# Antibody Fv design review: Cob(I)yrinic acid a,c-diamide adenosyltransferase

The target was Cob(I)yrinic acid a,c-diamide adenosyltransferase: MEKINLELAKKVIAGAEKEAGNIGVQMVISVMDDGGNLVATHRMDDAWLASVDIARNKAWTAVALKMPTSNLEEATVPNAELWGLNTTNQGKIVVFGGGFPLEKDGKIVGAVGVSGGAVPQDVQVAQAAVDTFNAEK

Starting VH and VL, each numbered sequentially: VH: EVQLVQSGAEVKKPGSSVKVSCKASGYTFNDYIISWVRQAPGQGLEWMGEIVPISGTTYYAQKFQGRVTITADESTSTAYMELSSLRSEDTAVYYCARSDYSRIGVLEYWGQGTLVTVSS VL: NFMLTQPHSVSESPGKTVTISCTRSSGSILINLVQWYQQRPGSAPTTVIYRFTNRPSGVPDRFSGSIDSSSNSASLTISGLKTEDEADYYCQSKDYQTVYTVFGGGTKLTVL

Predicted complex (target, then binder):
Amino acid sequence: MEKINLELAKKVIAGAEKEAGNIGVQMVISVMDDGGNLVATHRMDDAWLASVDIARNKAWTAVALKMPTSNLEEATVPNAELWGLNTTNQGKIVVFGGGFPLEKDGKIVGAVGVSGGAVPQDVQVAQAAVDTFNAEK
Amino acid sequence: EVQLVQSGAEVKKPGSSVKVSCKASGYTFNDYIISWVRQAPGQGLEWMGEIVPISGTTYYAQKFQGRVTITADESTSTAYMELSSLRSEDTAVYYCARSDYSRIGVLEYWGQGTLVTVSS
Amino acid sequence: NFMLTQPHSVSESPGKTVTISCTRSSGSILINLVQWYQQRPGSAPTTVIYRFTNRPSGVPDRFSGSIDSSSNSASLTISGLKTEDEADYYCQSKDYQTVYTVFGGGTKLTVL
Repeated sequence: MEKINLELAKKVIAGAEKEAGNIGVQMVISVMDDGGNLVATHRMDDAWLASVDIARNKAWTAVALKMPTSNLEEATVPNAELWGLNTTNQGKIVVFGGGFPLEKDGKIVGAVGVSGGAVPQDVQVAQAAVDTFNAEK
Repeated sequence: EVQLVQSGAEVKKPGSSVKVSCKASGYTFNDYIISWVRQAPGQGLEWMGEIVPISGTTYYAQKFQGRVTITADESTSTAYMELSSLRSEDTAVYYCARSDYSRIGVLEYWGQGTLVTVSS
Repeated sequence: NFMLTQPHSVSESPGKTVTISCTRSSGSILINLVQWYQQRPGSAPTTVIYRFTNRPSGVPDRFSGSIDSSSNSASLTISGLKTEDEADYYCQSKDYQTVYTVFGGGTKLTVL
């Protein structure tokens, strides 16, 4: 099974940065391997400082739960089954969009997380990272 | 109130092209994705592709890659789907539909559909 | 990409309950959220369930969605069947890896 290395992570991040530029939003983009270990993080100039932690944790959440972080949004509102999920794991679980697993041959080999704009913008930039990964893997 | 209004029915000859329009109203055009779905007579729904209007990024189903072009014009709030090299099996109703950027893929609003008939 | 498989047709009497399955061919059903659409003859589809279980405003509460992880499927259940429920029903997911929207083959519901 191919592991995400730094070279691939940098390409994935570059694809996300291109899309962030296309939509005019400064982002933090983080890539993790299949063990939830950070491989690379880029903070575009003037991207929110808080987004450094948020982007990293979106990637962590995506690999740790094996799903896009947007899947968690409605399950974690008050009175929903998973209300309070975001308080587990010392607050690392991010329950809104912008994190995706990265898959090869049906297996998760890492994840990407993006933060810096509105959630739909984060998701769009994170999707560009996934698209780049799929073209390069 | 969100509306997607499509261009009228068309009759085409094999080998030609068709361009269907989808005019959106009631929302900010660039904030949502436009997908195109077709349905041949008596058949199921078949996804063709989509466009992210703010960046112009497009995604196409493999079956249509090379024959379909999806575009968007923010100034008129209109998306277009052009299908080339038409064959009789392209006879179908073509729908546009709106979804959000969350990638959950709910097609919440649909156009009324455009019948394209390909006959010689 | 994965496939979504539905029964071709189902039928049941007014007042009864019907369940339509949507089985995913590969990967867990839980990874990509499932929507359900109703399509009456000559009309565009409309959403009756999204995110497995949520009803849009205006959809009667006799429409419900569920998941069965052991069979890798989602289901649409319609209780208290009415003749106006006679339609085609499609399940749908979006593959986040390819952005490909996947529809099930459709189920024709007949209310006898």

Every structure and effect reported here came from computer prediction, not measurement.

## CDR-H3 and neighbouring loops

Trial 1 put threonine in place of VH Ser102, which had a backbone hydrogen bond to target Ser70, and isoleucine in place of VL Val99, which rested against target Gln127. The prediction was a large regression from the starting design. No reliable pose emerged to show which added methyl group mattered.

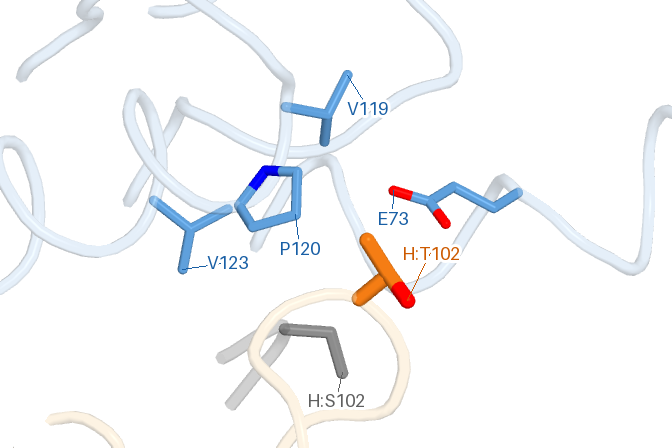
Threonine (orange) in place of VH Ser102 (gray), with target Glu73, Val119, Pro120 and Val123 (blue). Throughout, dashed lines are the polar contacts of just the one model drawn; the text follows the consensus of the predictions, so the two can differ.

Trial 2 put methionine in place of VH Ile54, asparagine in place of VH Ile104 and proline in place of VH Val106. Ile54 had contacted target Ile23, Ile104 had grazed target Ser70, and Val106 had no steady partner. Together they improved predicted binding and were kept. Met54 also reached target Gln121, Asn104 hydrogen-bonded to target Ser70 and Asn71, and VH Arg103 gained a hydrogen bond to target Gln124. An amide plausibly suited that polar patch, though this trial isolated no mutation.

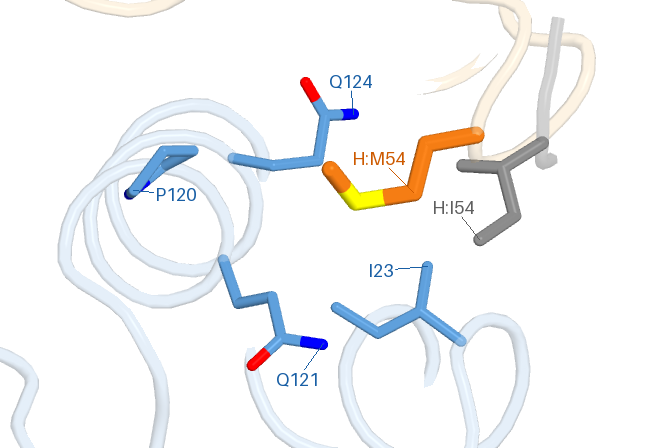
Methionine in place of VH Ile54, with target Ile23, Pro120, Gln121 and Gln124.

Trial 3 put arginine in place of VH Ser102, which now brushed target Ser70, and serine in place of VH Arg103, which hydrogen-bonded to target Gln124 and Gln127. In predicted binding, the variant was impaired. Arg102 formed a salt bridge with target Glu73 and Ser103 met target Phe100, apparently too little to replace the bonds to the glutamines.

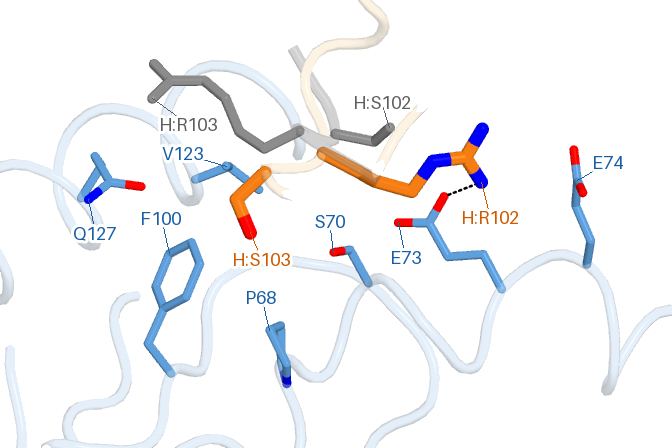
Arginine in place of VH Ser102 and serine in place of VH Arg103, with target Glu73, Phe100 and Gln127.

Trial 4 put phenylalanine in place of VH Leu107, which had no lasting target contact. The variant showed improved predicted binding and became the running best. Phe107 made no steady contact either, and VH Arg103 lost its packing against target Gln127, so the contacts did not explain the gain.

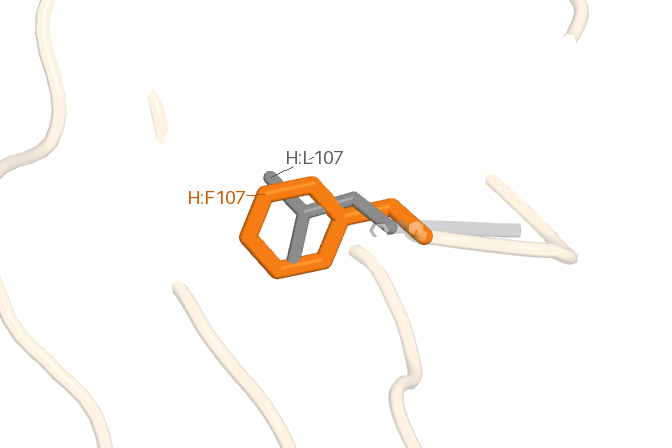
Phenylalanine in place of VH Leu107, with no target residue near enough to draw.

## CDR-H2 and the wider contact surface

Trial 5 put phenylalanine in place of VH Tyr59, which lay against target Asp131 and hydrogen-bonded to it. What followed was a large predicted impairment, with no dependable pose. Only the hydroxyl had been removed, suggesting that its bond to the carboxylate was an anchor.

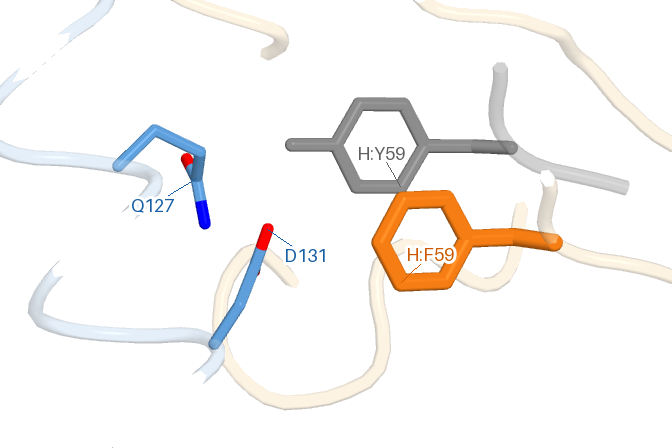
Phenylalanine in place of VH Tyr59, with target Gln127 and Asp131.

Trial 6 put isoleucine in place of VH Val52, leucine in place of VH Met54 and serine in place of VL Gln97. On the target, Val52 had touched Gln124; Met54 had touched Ile23, Gln121 and Gln124; and Gln97 had touched Glu103 and Asn134. The result was a steep computed regression from the running best. The binder could not be placed reliably, leaving the cause unresolved.

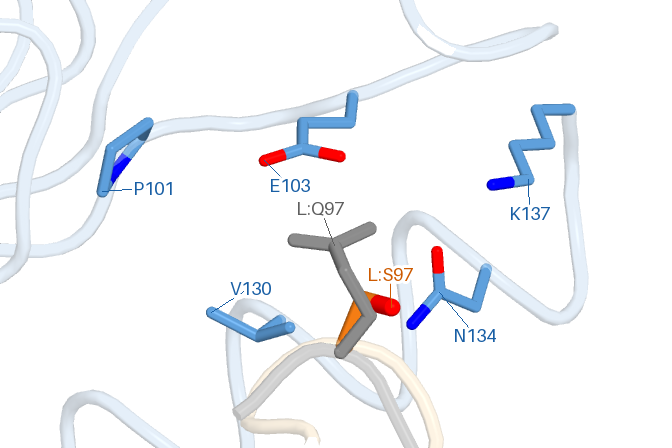
Serine in place of VL Gln97, with target Pro101, Glu103 and Asn134.

Trial 7 put lysine in place of VH Tyr101, which leaned on target Pro120, and leucine in place of VL Ile31, which had a backbone hydrogen bond to target Asn71. The pair greatly worsened predicted binding and gave no trustworthy pose. Losing the ring against proline may have contributed, but neither mutation was tested alone.

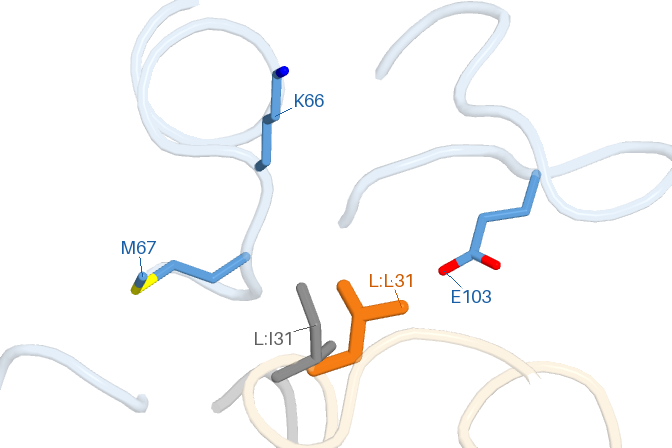
Leucine in place of VL Ile31, with target Lys66, Met67 and Glu103.

Trial 8 put isoleucine in place of VH Met54, glycine in place of VH Asn104 and methionine in place of VL Ile31. Met54 had contacted target Ile23, Gln121 and Gln124, while Asn104 bonded to target Ser70 and, like Ile31, to target Asn71. In modelled binding, the variant was severely impaired. Met31 kept the backbone bond, but Ile54 reached only Ile23 and Gly104 held nothing steadily. Both losses probably contributed.

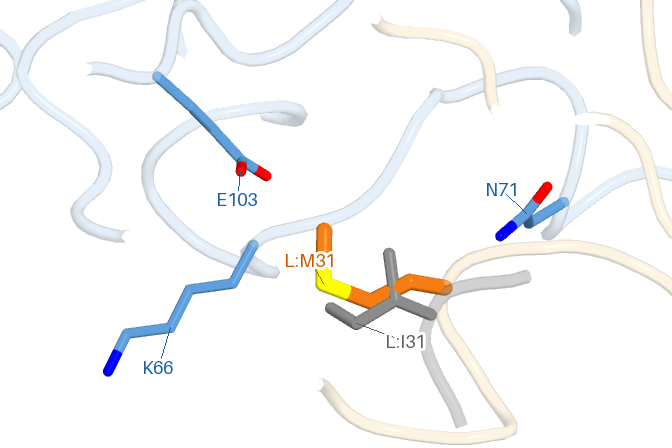
Methionine in place of VL Ile31, with target Lys66, Asn71 and Glu103.

## The VL and CDR-H2 flanks

Trial 9 put tryptophan in place of VL Leu30, which skimmed target Asn71, and glutamine in place of VL Arg51, which formed a salt bridge with target Glu74. The variant showed better predicted binding, and both mutations were carried forward. Trp30 settled against target Met67, and VL Gln97 gained a hydrogen bond to the backbone of target Glu103. Gln51 scarcely reached Glu74, and VL Leu33 left Asn71. Aromatic packing against methionine may have outweighed these losses.

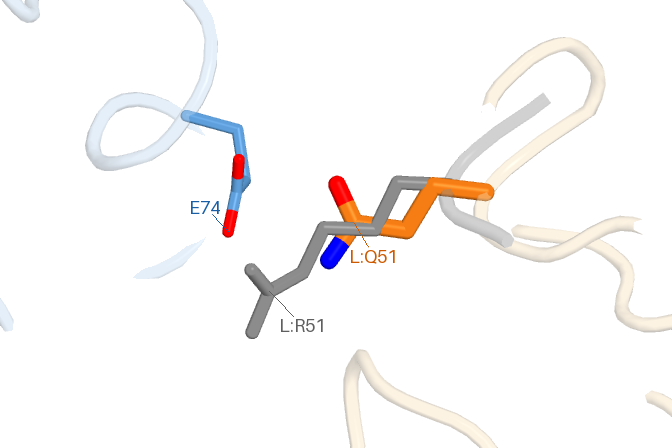
Glutamine in place of VL Arg51, with target Glu74.

Trial 10 put aspartate in place of VH Thr57, which hydrogen-bonded to target Glu19, and phenylalanine in place of VL Ile31, which now touched target Met67 as well as Asn71. A large predicted impairment followed. Phe31 added contact with target Lys66, and Asp57 bonded to target Gln124 but sat close to Glu19. VL Gln97 lost hydrogen bonds to target Glu103 and Gln127. Repulsion between the carboxylates was a plausible cause, though the ring may also have hurt.

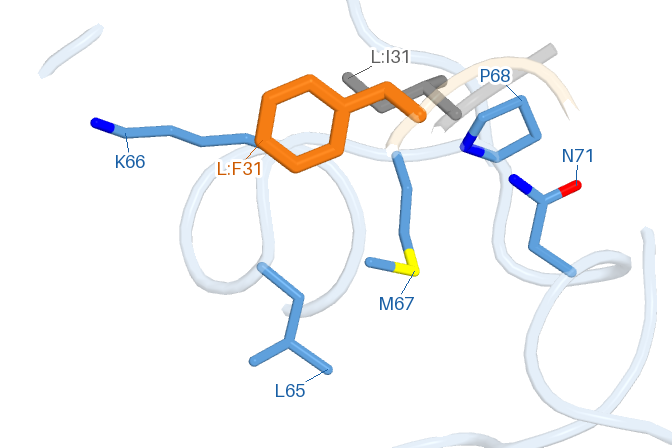
Phenylalanine in place of VL Ile31, with target Lys66, Met67 and Asn71.

Trial 11 put arginine back in place of VL Gln51, which only brushed target Glu74. The prediction was essentially no change from the running best, so Gln51 stayed. The salt bridge returned without evident benefit, perhaps because shedding water offset the attraction. This pointed to VL Trp30 as the source of the gain in trial 9.

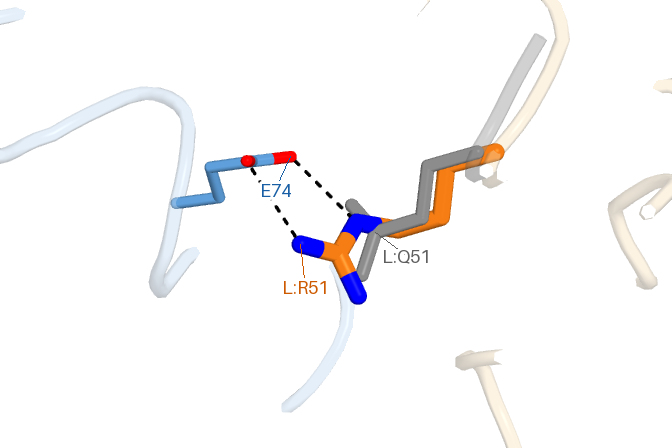
Arginine in place of VL Gln51, with target Glu74.

Trial 12 again put arginine in place of VL Gln51 beside target Glu74, adding isoleucine in place of VH Met54, which now touched target Ile23, Pro120 and Gln121. The combination worsened expected binding. The salt bridge re-formed, but Ile54 contacted only Ile23. Since the arginine alone had been neutral, losing methionine's flexible reach was the likely cause.

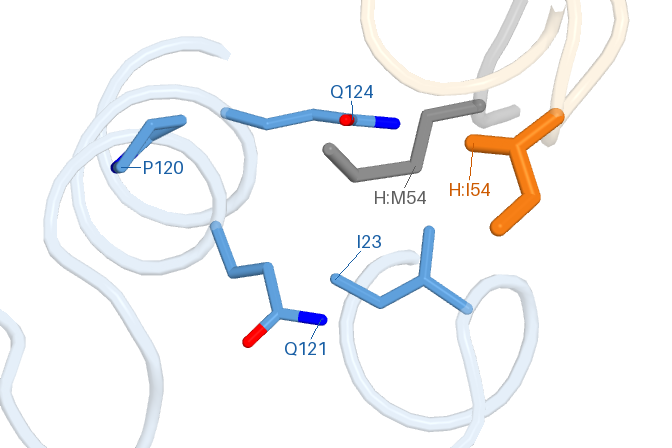
Isoleucine in place of VH Met54, with target Ile23, Pro120 and Gln121.

## Around target Pro120 and Met67

Trial 13 put tryptophan in place of VH Tyr101, which rested on target Pro120, and lysine in place of VH Ser102, which grazed target Ser70. In predicted binding, the variant was badly impaired. Trp101 spread across target Val119, Pro120 and Val123, and Lys102 formed salt bridges with target Glu73 and Glu74. These richer contacts did not explain the drop, although VL Gln97 lost a hydrogen bond to target Glu103.

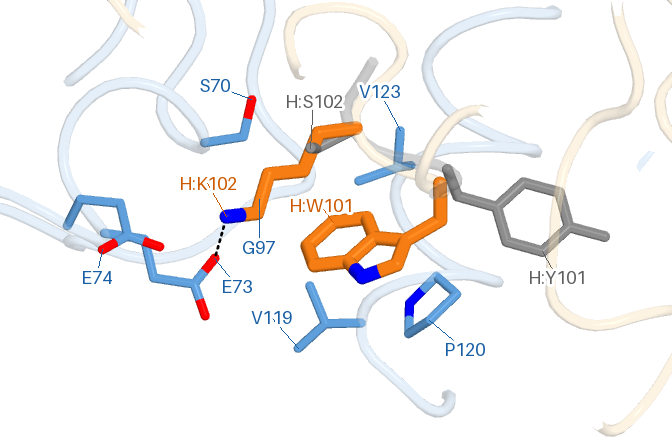
Tryptophan in place of VH Tyr101 and lysine in place of VH Ser102, with target Glu73, Glu74, Pro120 and Val123.

Trial 14 put tyrosine in place of VL Ile31, which contacted target Met67 and Asn71. The variant showed reduced computed binding. Tyr31 kept those contacts and added target Lys66, while VH Thr57 lost its bond to target Glu19. The ring may have shifted how the binder sat.

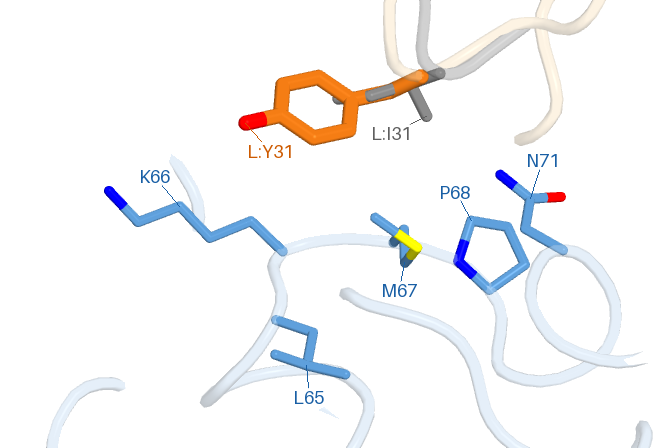
Tyrosine in place of VL Ile31, with target Lys66, Met67 and Asn71.

Trial 15 put leucine in place of VH Tyr101, the ring against target Pro120. What followed was weaker predicted binding. Leu101 still touched Pro120, but VH Met54 no longer did, and VL Gln97 lost a hydrogen bond to target Glu103. Tyrosine's particular shape seemed to matter more than hydrophobic contact alone.

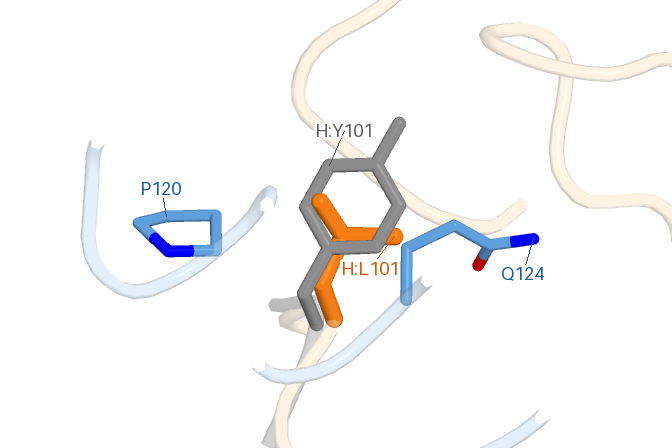
Leucine in place of VH Tyr101, with target Pro120 and Gln124.

## CDR-L3 and the target strand

Trial 16 put asparagine in place of VL Tyr96 and arginine in place of VL Gln97. Tyr96 had covered target Pro68, Phe100 and Pro101, Gln97 had a backbone bond to target Gln127, and both hydrogen-bonded to target Glu103. The prediction was a large regression from the running best, without a credible pose. Losing the ring's packing, the polar network or both probably unseated the loop.

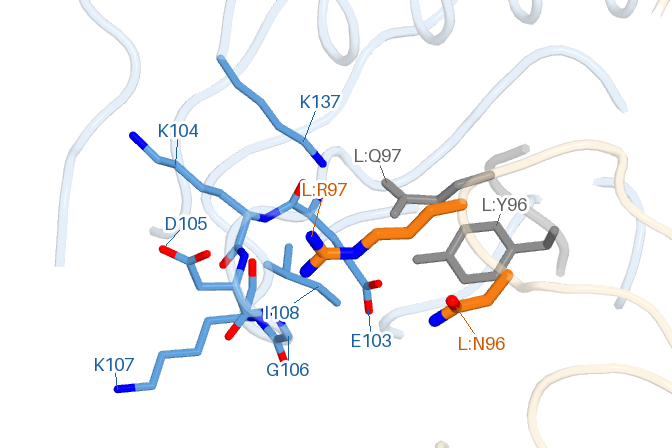
Asparagine in place of VL Tyr96 and arginine in place of VL Gln97, overlaid on the earlier pose, with target Glu103, Lys104 and Lys137.

## The whole interface

The best design overall came from trial 9: VH: EVQLVQSGAEVKKPGSSVKVSCKASGYTFNDYIISWVRQAPGQGLEWMGEIVPMSGTTYYAQKFQGRVTITADESTSTAYMELSSLRSEDTAVYYCARSDYSRNGPFEYWGQGTLVTVSS VL: NFMLTQPHSVSESPGKTVTISCTRSSGSIWINLVQWYQQRPGSAPTTVIYQFTNRPSGVPDRFSGSIDSSSNSASLTISGLKTEDEADYYCQSKDYQTVYTVFGGGTKLTVL

It carried VH Met54, Asn104, Pro106 and Phe107 with VL Trp30 and Gln51. Its interface was confidently modelled, and its predicted binding was far better than the starting design's.

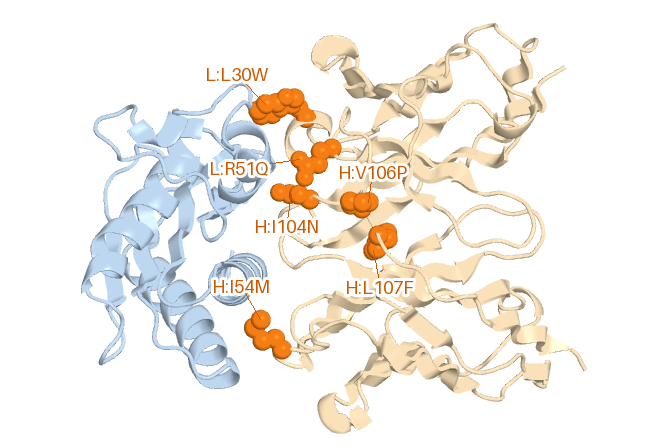
The final complex, with the target pale blue, the binder pale orange and mutated side chains as orange spheres.

In VH, the predictions favored a flexible methionine at 54 across target Ile23, Pro120 and Gln121, and small hydroxyl side chains at 55 and 57 beside target Glu19. They favored tyrosine at 59 for target Asp131 and at 101 for target Pro120. Asn104 supplied an amide for target Ser70 and Asn71, though its contribution was never isolated, and Phe107 helped without steady contact.

In VL, they favored tryptophan at 30 and isoleucine at 31 against target Met67, with aromatic Tyr96 and polar Gln97 along the target strand from Phe100 to Glu103. Position 51 accepted glutamine or arginine.

The predictions argued against removing the VH Tyr59 hydroxyl or replacing VH Met54, VH Tyr101 or VL Ile31. Less certainly, because other mutations came with them, they disfavored an acid beside target Glu19 and changes to VH Ser102 or Arg103. No variant that added a salt bridge to target Glu73 or Glu74 improved predicted binding.